The target is a helix-turn-helix protein domain: MPKRLDTSYHKRMLASRMEDPEFRAEYKRARREIDQVDSVVRQLDELREAAGLSKAELARRIGRDPSSIRRLFTAQANPELLLVASIAEDLDAEVRIVPRSTGRRRKAAA

The starting design is a 90-residue minibinder: NPGESAIDKFKRYVTEPGEKITAGLIRLAGAVARVFIKFATSPEEAIRTYEFFIRLLEAMAAKADDPDNKALAERLVAEFKRELAEVRAQ

The two are predicted to dock like this:
């Protein structure tokens, strides 16, 4: 029988700590950073699957070690940007950085 | 789930059979633990936090289907156990 995970203390602590602007900023940054990396890796993995390529086949095509490719798709907290770009290029995709909308729209000039 | 705290998300993923343990979830657990540790106000709070996240990551490792994700969770457990031992030695 797996032990029941008691989250009550840290659930209460999170609610209290979110009132602190510095904690809130760090917590939100941590969540957003992980989510962004996850999104990039997932999109690349979906493109690989759509192309019918195994991870080993992808590694061969871009001249990379298969273990590095496996780590990117399963265990990578901080993938090399060049590796991401190499995979995107091989899969005929591009990496885009899109500014977030705020409550006040920035002008698109310049 | 919108508005779901990280703590509630971790509990849901560990306890519900249909939720799969992903590398992103494991990394998030590690990152949230680091934020709690950074803001801990006493050694006792830090110890309790390390103990909770070690148990959480062990549960994630036990549930993970993918051996690379299982290994990731186990590496974080080992790292946090070393850090916990250092806190207790002070």
């Amino acid at each position: 029988m797996p032990k029941r995970l008691d989250t009550s203390y840290h659930k209460r602590m999170l609610a209290s700590r979110m009132e602190d602007p510095e904690f809130r900023a760090e917590y939100k940054r941590a969540r957003r950073e992980i989510d962004q990396v996850d999104s990039v890796v997932r999109q690349l993995d979906e493109l690989r699957e759509a192309a019918g390529l195994s991870k080993a086949e992808l590694a061969r095509r871009i001249g990379r070690d298969p273990s590095s490719i496996r780590r990117l798709f399963t265990a990578q907290a901080n993938p090399e940007l060049l590796l991401v770009a190499s995979i995107a290029e091989d899969l005929d995709a591009e990496v885009r950085i899109v500014p977030r909308s705020t409550g006040r729209r920035r002008k698109a000039a310049a | 789930n919108p508005g779901e705290s990280a703590i509630d998300k971790f509990k849901r993923y560990v306890t519900e059979p249909g939720e799969k343990i992903t590398a992103g979830l494991i990394r998030l657990a590690g990152a949230v633990a680091r934020v709690f540790i950074k803001f801990a106000t006493s050694p006792e709070e830090a110890i309790r936090t390390y103990e909770f996240f070690i148990r959480l990551l062990e549960a994630m490792a036990a549930k993970a289907d993918d051996p690379d994700n299982k290994a990731l969770a186990e590496r974080l457990v080992a790292e946090f156990k070393r850090e916990l031992a250092e806190v207790r030695a002070q």

The site is mostly helical. Binder helix 2 lays Val35, Phe36 and Phe39 across a largely nonpolar patch around target Met13, Leu14, Phe23 and Tyr27. Binder Ile7 and Phe52 meet target Thr7 and His10, salt bridges reach target Lys11, Arg17 and Glu26, and binder helix 4 approaches target Thr74 and Ala75. All structures and outcomes here are computed, so experiments might disagree.

Each round mutates the reference, the best design so far. Residues belong to the binder unless marked as the target's.

## Round 1: Ile7Leu and Ala33Leu

Once Ile7Leu and Ala33Leu are introduced, predicted binding is neither tighter nor weaker. In helix 1, leucine keeps isoleucine's packing against target His10, Lys11 and Leu14, losing target Thr7. Position 33 in helix 2 makes no lasting contact either way. The starting design remains the reference.

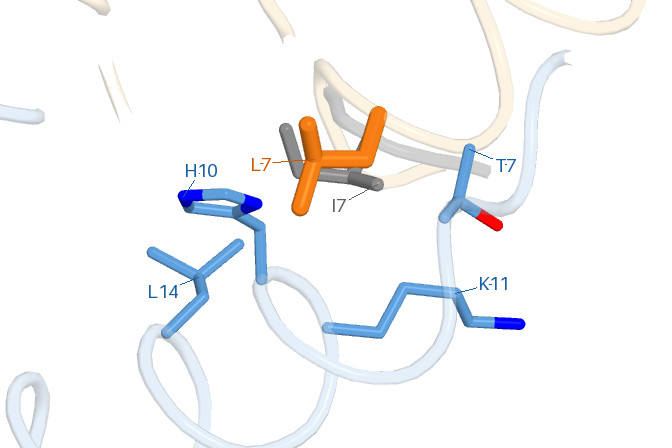
Ile7Leu beside target Thr7, His10, Lys11 and Leu14, with the old side chain gray, the new one orange and the target's residues blue. The close-ups each come from a single predicted structure, whose polar contacts are dashed; the text follows the consensus of the predictions, so the two can differ.

## Round 2: Arg27Asn and Phe39Ile

The Arg27Asn and Phe39Ile variant looks like a far worse binder than the reference in the prediction. No reliable complex emerges. Both original helix 2 residues engage the target: Arg27 hydrogen-bonds to the backbone of target Ala75, and Phe39 rests against target Glu22, Phe23 and Glu26. Shorter side chains may fail to reach these partners, but either mutation could be responsible.

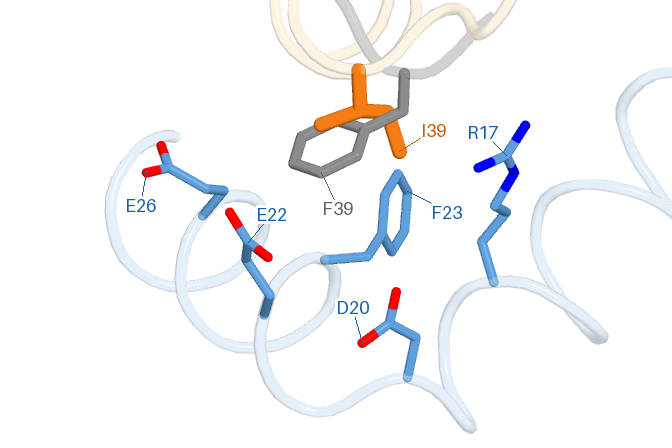
Phe39Ile near target Arg17, Glu22, Phe23 and Glu26.

## Round 3: Val35Ile and Phe39Asn

The binder is altered by Val35Ile and Phe39Asn, and its predicted grip loosens. Ile35 keeps valine's partners. Asn39 retains the backbone hydrogen bond to target Arg17 and contact with target Phe23, but loses target Glu22 and Glu26. Losing the broad aromatic surface seems the likelier cause.

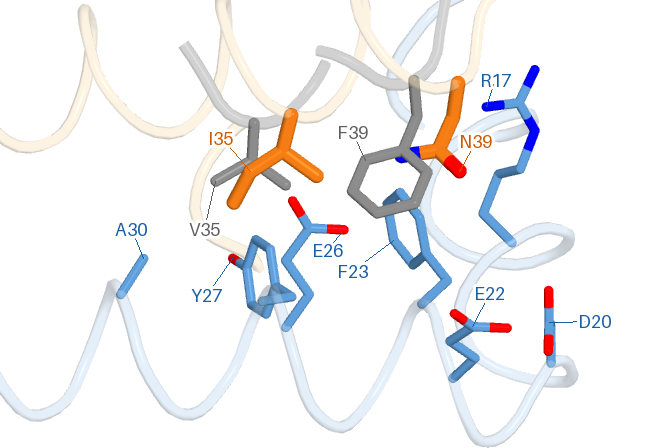
Phe39Asn and Val35Ile near target Arg17, Phe23, Glu26 and Tyr27.

## Round 4: Asp66Arg and Asp68Glu

The Asp66Arg and Asp68Glu variant is expected to bind about as well as the reference. Arg66, in a loop, packs against target Arg71, bringing like charges together. In helix 4, Glu68 loses aspartate's hydrogen bond to target Thr74. The effects may cancel, or this edge may contribute little.

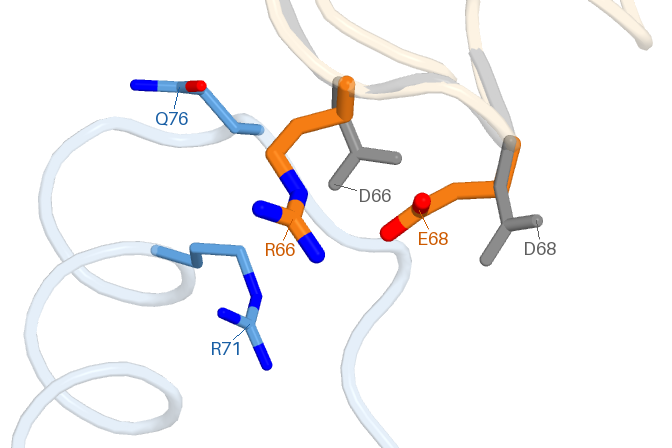
Asp66Arg and Asp68Glu near target Arg71 and Gln76, with the old binder laid onto the new pose.

## Round 5: Lys11Glu and Arg55Asp

Lys11Glu and Arg55Asp leave predicted affinity about the same. In helix 1, Glu11 trades an awkward proximity to target Arg4 for a salt bridge with target Lys11 and a hydrogen bond to target Thr7. Asp8 stops packing against that lysine, and position 55 stays marginal. Exposed polar pairs compete with water, which may explain the missing gain.

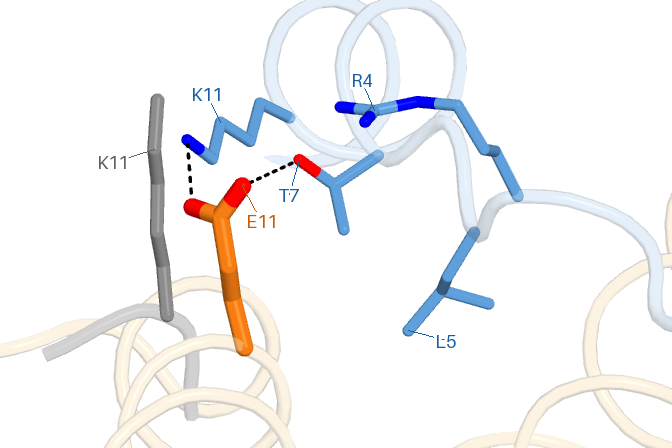
Lys11Glu near target Arg4, Thr7 and Lys11.

## Round 6: Ile7Ala and Phe39Glu

Modeling suggests that Ile7Ala and Phe39Glu greatly loosen binding. The variant has no dependable pose. Alanine removes most of the side chain that meets target His10 and Leu14, while glutamate would put negative charge beside target Glu22 and Glu26. Both are plausible costs.

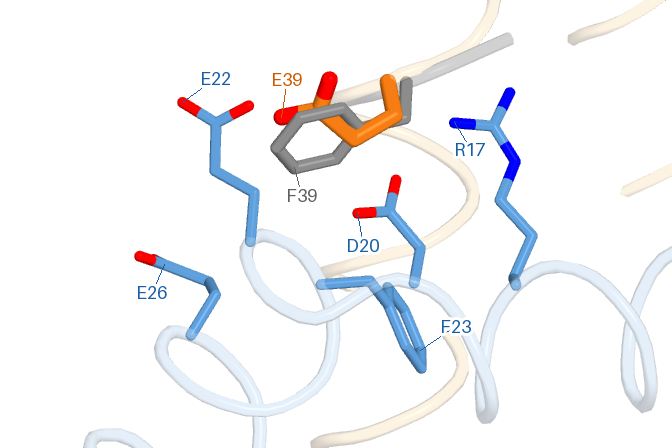
Phe39Glu near target Asp20, Glu22, Phe23 and Glu26.

## Round 7: Lys11Glu and Phe52Asp

Once Lys11Glu and Phe52Asp are introduced, computed binding holds roughly level. In helix 3, Asp52 gives up packing against target Leu5 and Thr7 but hydrogen-bonds to target His10. Glu11 again pairs with target Lys11, and Val14 reaches target Leu5. Such gains may offset the missing ring, so a tie does not show that Phe52 is dispensable.

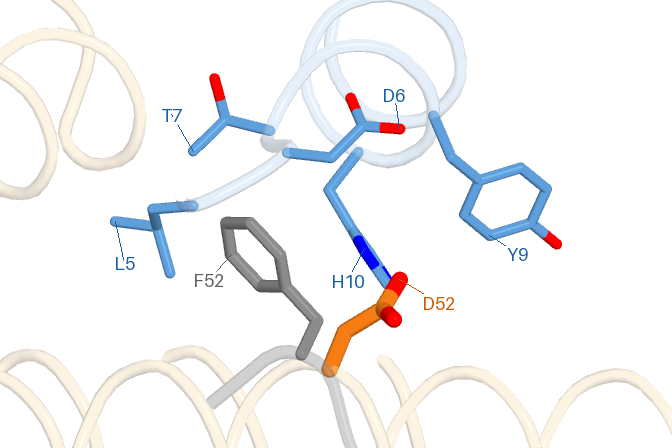
Phe52Asp near target Leu5, Thr7 and His10.

## Round 8: Asp68Asn and Asn69Asp

In the model, the Asp68Asn and Asn69Asp variant looks neither better nor worse than the reference. Moving the charge along helix 4 removes the hydrogen bond to target Thr74, and Asp69 finds no steady partner. As in round 4, that bond appears expendable.

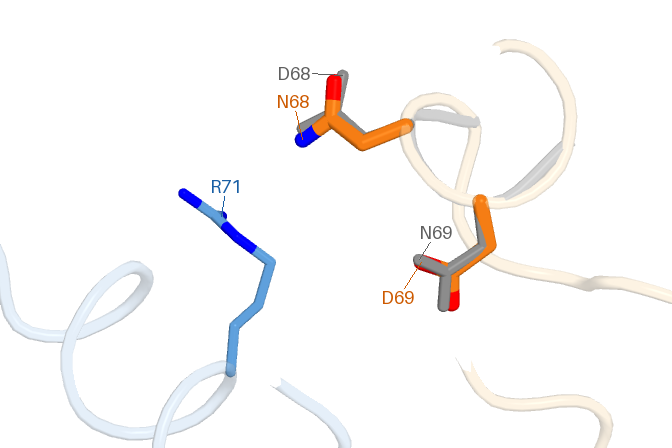
Asp68Asn and Asn69Asp near target Arg71, with the old binder laid onto the new pose.

## Round 9: Asp8Gln and Ala40Glu

The binder takes on Asp8Gln and Ala40Glu, and its predicted grip stays much as it was. Gln8 in helix 1 still leans on target Lys11 but cannot form a salt bridge. Glu40, in a loop, gains one with target Arg17, perhaps balancing the loss.

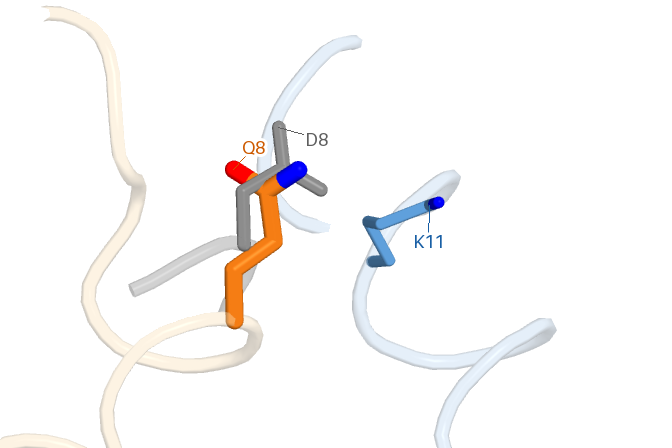
Asp8Gln beside target Lys11.

## Round 10: Phe53Ser and Leu72Met

The Phe53Ser and Leu72Met variant is expected to bind about as avidly as the reference. Phe53 in helix 3 only grazes target His10, as Leu72 in helix 4 does target Ala75. Neither replacement holds a contact, but there is probably little to lose.

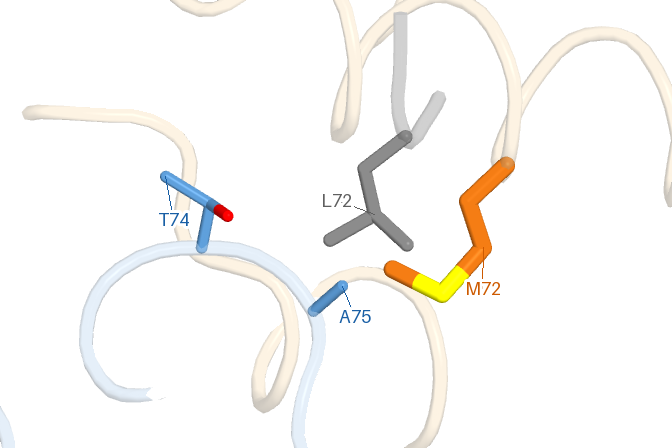
Leu72Met near target Thr74 and Ala75.

## Round 11: Lys11Ala and Phe36Ile

Lys11Ala and Phe36Ile leave a binder predicted to be about equally good. Ile36 keeps target Met13 and Phe23 but no longer reaches target His10 or Leu14. Ala11 sheds the repulsion from target Arg4 and most contact with target Thr7. A smaller hydrophobic residue seems tolerable at 36, at least in this pairing.

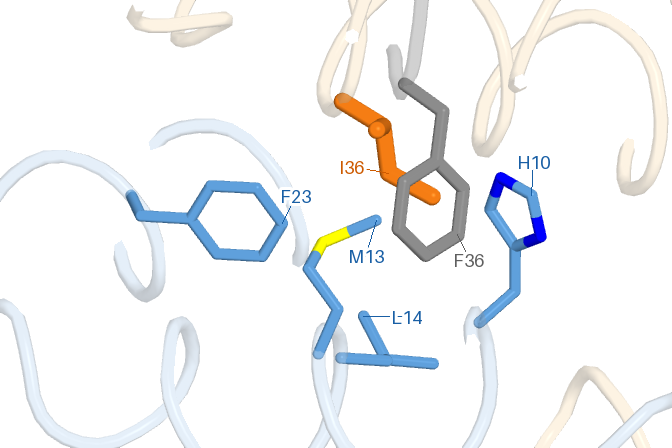
Phe36Ile among target His10, Met13, Leu14 and Phe23.

## Round 12: Glu4Asn and Phe36Arg

Modeling suggests that Glu4Asn and Phe36Arg weaken binding severely. The binder cannot be placed with confidence. Glu4, in a loop, has only a backbone hydrogen bond to target Arg31, which asparagine could in principle keep. The likelier culprit is Arg36, which, unlike isoleucine, would bring charge into the nonpolar patch.

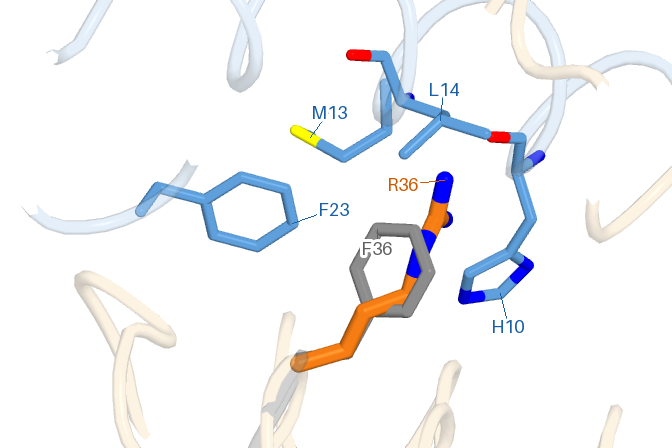
Phe36Arg among target His10, Met13, Leu14 and Phe23, with the variant laid onto the earlier design's pose.

## Round 13: Ile7Phe and Leu72Phe

Once Ile7Phe and Leu72Phe are introduced, predicted binding becomes tighter. Phe7 offers a larger surface to the same partners, target Thr7, His10, Lys11 and Leu14. Phe72 settles against target Ala75, which leucine only brushes. Elsewhere, Arg27 gains a salt bridge with target Asp38, while Glu4 and Ala6 lose their backbone hydrogen bonds. Either ring may improve the fit. This variant becomes the reference.

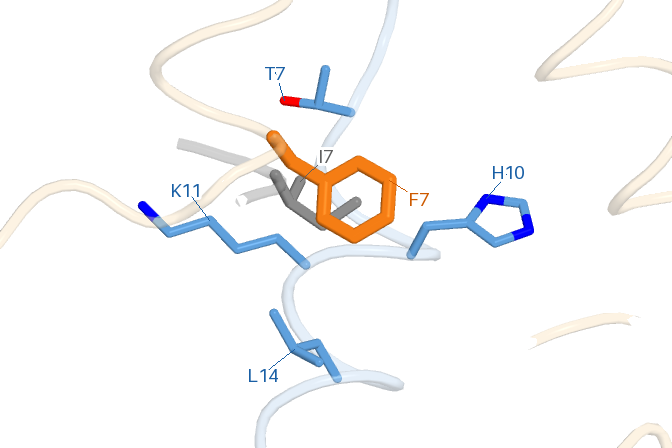
Ile7Phe against target Thr7, His10, Lys11 and Leu14.

## Round 14: Lys9Leu and Phe52Asp

The Lys9Leu and Phe52Asp variant is modeled as a worse binder than the new reference. Position 9 in helix 1 has no steady contact before or after. Asp52 again exchanges packing against target Leu5 and Thr7 for a hydrogen bond to target His10. The contrast with round 7 may reflect the absence of Glu11, the changed reference or an indirect effect of Leu9.

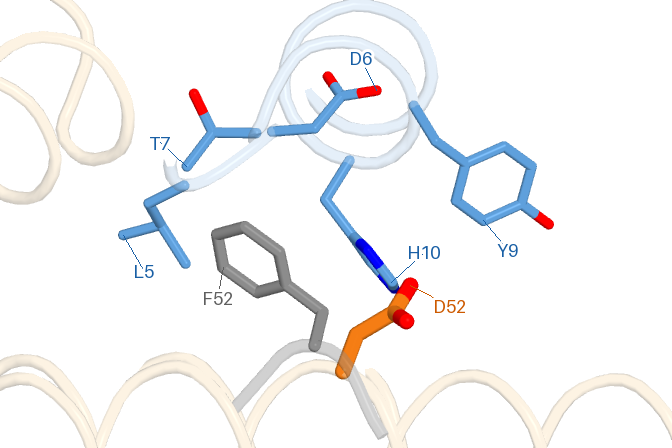
Phe52Asp beside target Leu5, Thr7 and His10.

## Round 15: Val14Leu and Phe52Glu

The binder is altered by Val14Leu and Phe52Glu, and its computed grip slackens. Leu14 in helix 1 loses a faint contact with target Pro2. Glu52 lies against target Tyr9 and His10 but leaves target Leu5 and Thr7, and Phe7 also loses that threonine. A flexible acid seems a poor substitute for the ring.

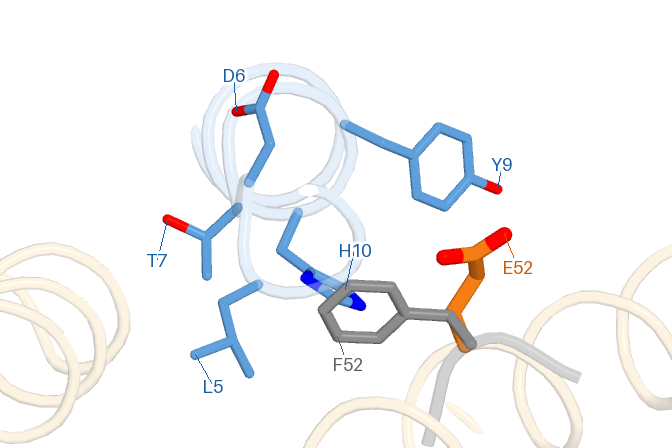
Phe52Glu near target Leu5, Thr7, Tyr9 and His10.

## Round 16: Val35Met and Phe52Gly

The Val35Met and Phe52Gly variant is expected to bind less avidly than the reference. Met35 keeps target Phe23, Glu26 and Tyr27. Gly52 scarcely reaches target His10, and Thr49 loses its hydrogen bond to that histidine. Glycine is the stronger suspect, since it removes packing and can destabilize a helix.

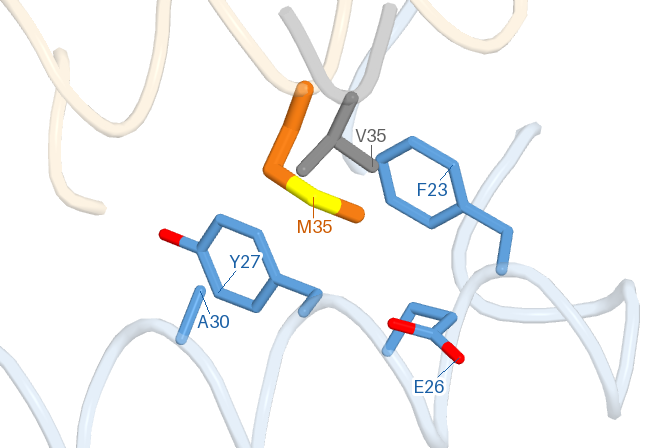
Val35Met near target Phe23, Glu26, Tyr27 and Ala30.

## Round 17: Val14Ile and Phe72Leu

Val14Ile and Phe72Leu leave a binder predicted to be weaker. Ile14 loses the slight touch on target Pro2, and the restored Leu72 again only skims target Ala75. With Phe7 still present, this hints that Phe72 contributes in its own right, though Ile14 prevents a clean attribution.

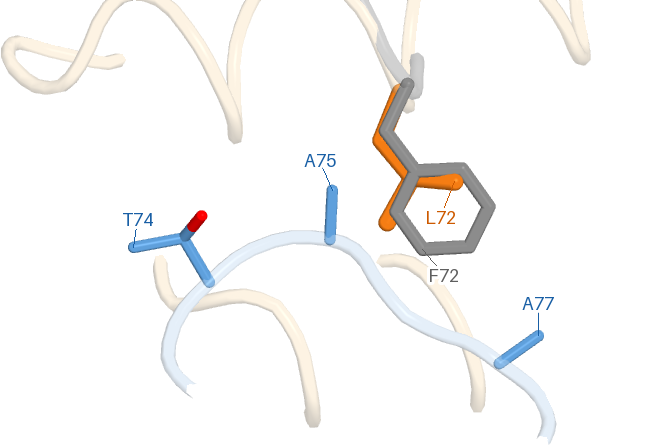
Phe72Leu near target Thr74, Ala75 and Ala77.

## Round 18: Ala31Met and Arg48His

The modeled complex suggests that Ala31Met and Arg48His tighten binding. In helix 2, alanine meets only target Ile34, whereas the long, flexible methionine also reaches target Ala30 and Arg31. In helix 3, His48 keeps target Tyr9 and adds target His10, setting a ring among rings. Broader packing at either position could explain the gain. Both mutations join the reference.

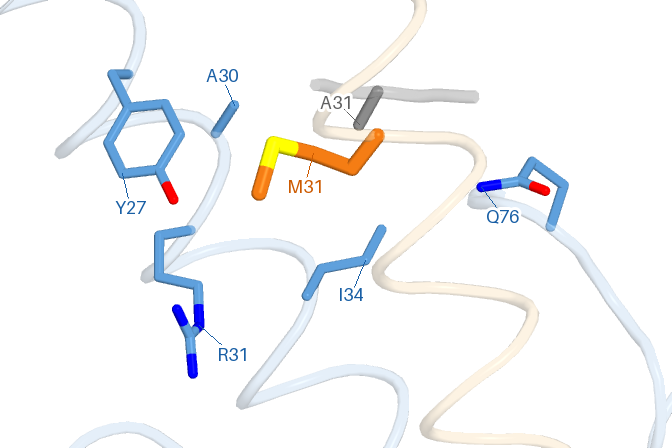
Ala31Met near target Tyr27, Ala30, Arg31 and Ile34.

## Round 19: Leu28Tyr and Asp68Glu

Once Leu28Tyr and Asp68Glu are introduced, predicted binding becomes weaker. Tyr28 in helix 2 adds a hydrogen bond to target Tyr27 and packing against target Ile34. However, Asp68 in this reference pairs with target Lys55 and rests on target Arg70, and Glu68 exchanges these for target Thr74. Arg27 also loses target Phe73 and Gln76. The losses may outweigh the gains, and the variant is set aside.

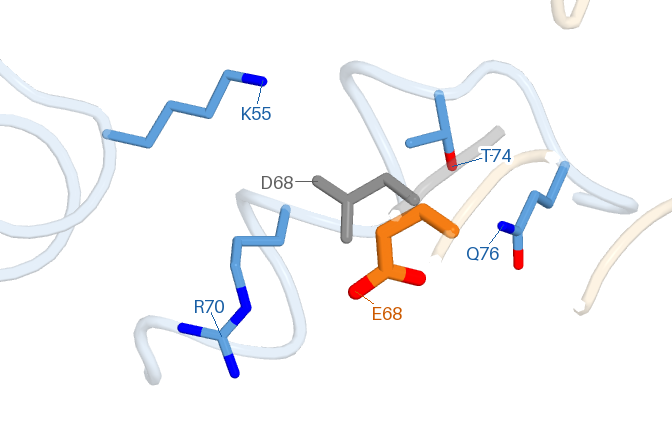
Asp68Glu near target Lys55, Arg70, Thr74 and Gln76.

## The final design and what the target wants

The best design comes from round 18: NPGESAFDKFKRYVTEPGEKITAGLIRLAGMVARVFIKFATSPEEAIHTYEFFIRLLEAMAAKADDPDNKAFAERLVAEFKRELAEVRAQ

It carries Ile7Phe, Ala31Met, Arg48His and Leu72Phe, has a confidently modeled interface, and is predicted to bind far better than the start.

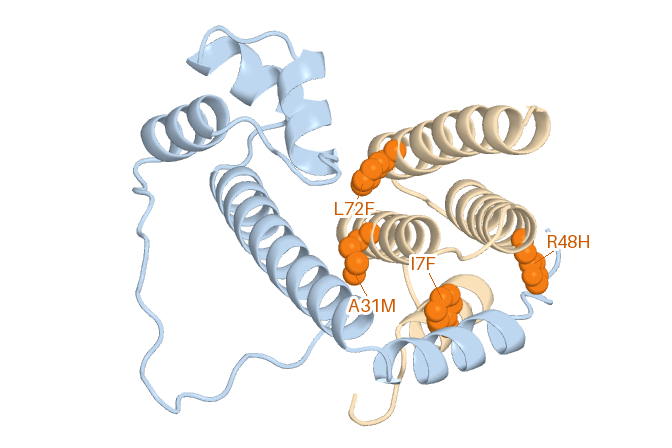
The final complex, with the target pale blue, the binder pale orange and side chains that differ from the start as orange spheres.

The predictions favor broad, mostly nonpolar packing. Phe36 and Phe39 cover the patch around target Phe23, with Val35 alongside. Phe7, His48 and Phe52 surround target His10 with rings, Met31 stretches from target Ala30 to Ile34, and Phe72 ends up against target Thr74 and Gln76. Because the mutations come in pairs, individual contributions remain inferences.

Around this core, the favored design matches charges: Asp8 with target Lys11, Arg27 with target Asp38, Lys38 with target Glu26, Glu45 with target Arg17, and Asp68 with target Lys55. Variants with new salt bridges from position 11 or 40 show no predicted gain.

The predictions argue against charge at 36, replacing the ring at 39, and giving up the rings at 52 or 72 in the improved design. They also favor rechecking each position as the interface changes, since a residue that seems expendable early, like Asp68, can acquire new partners.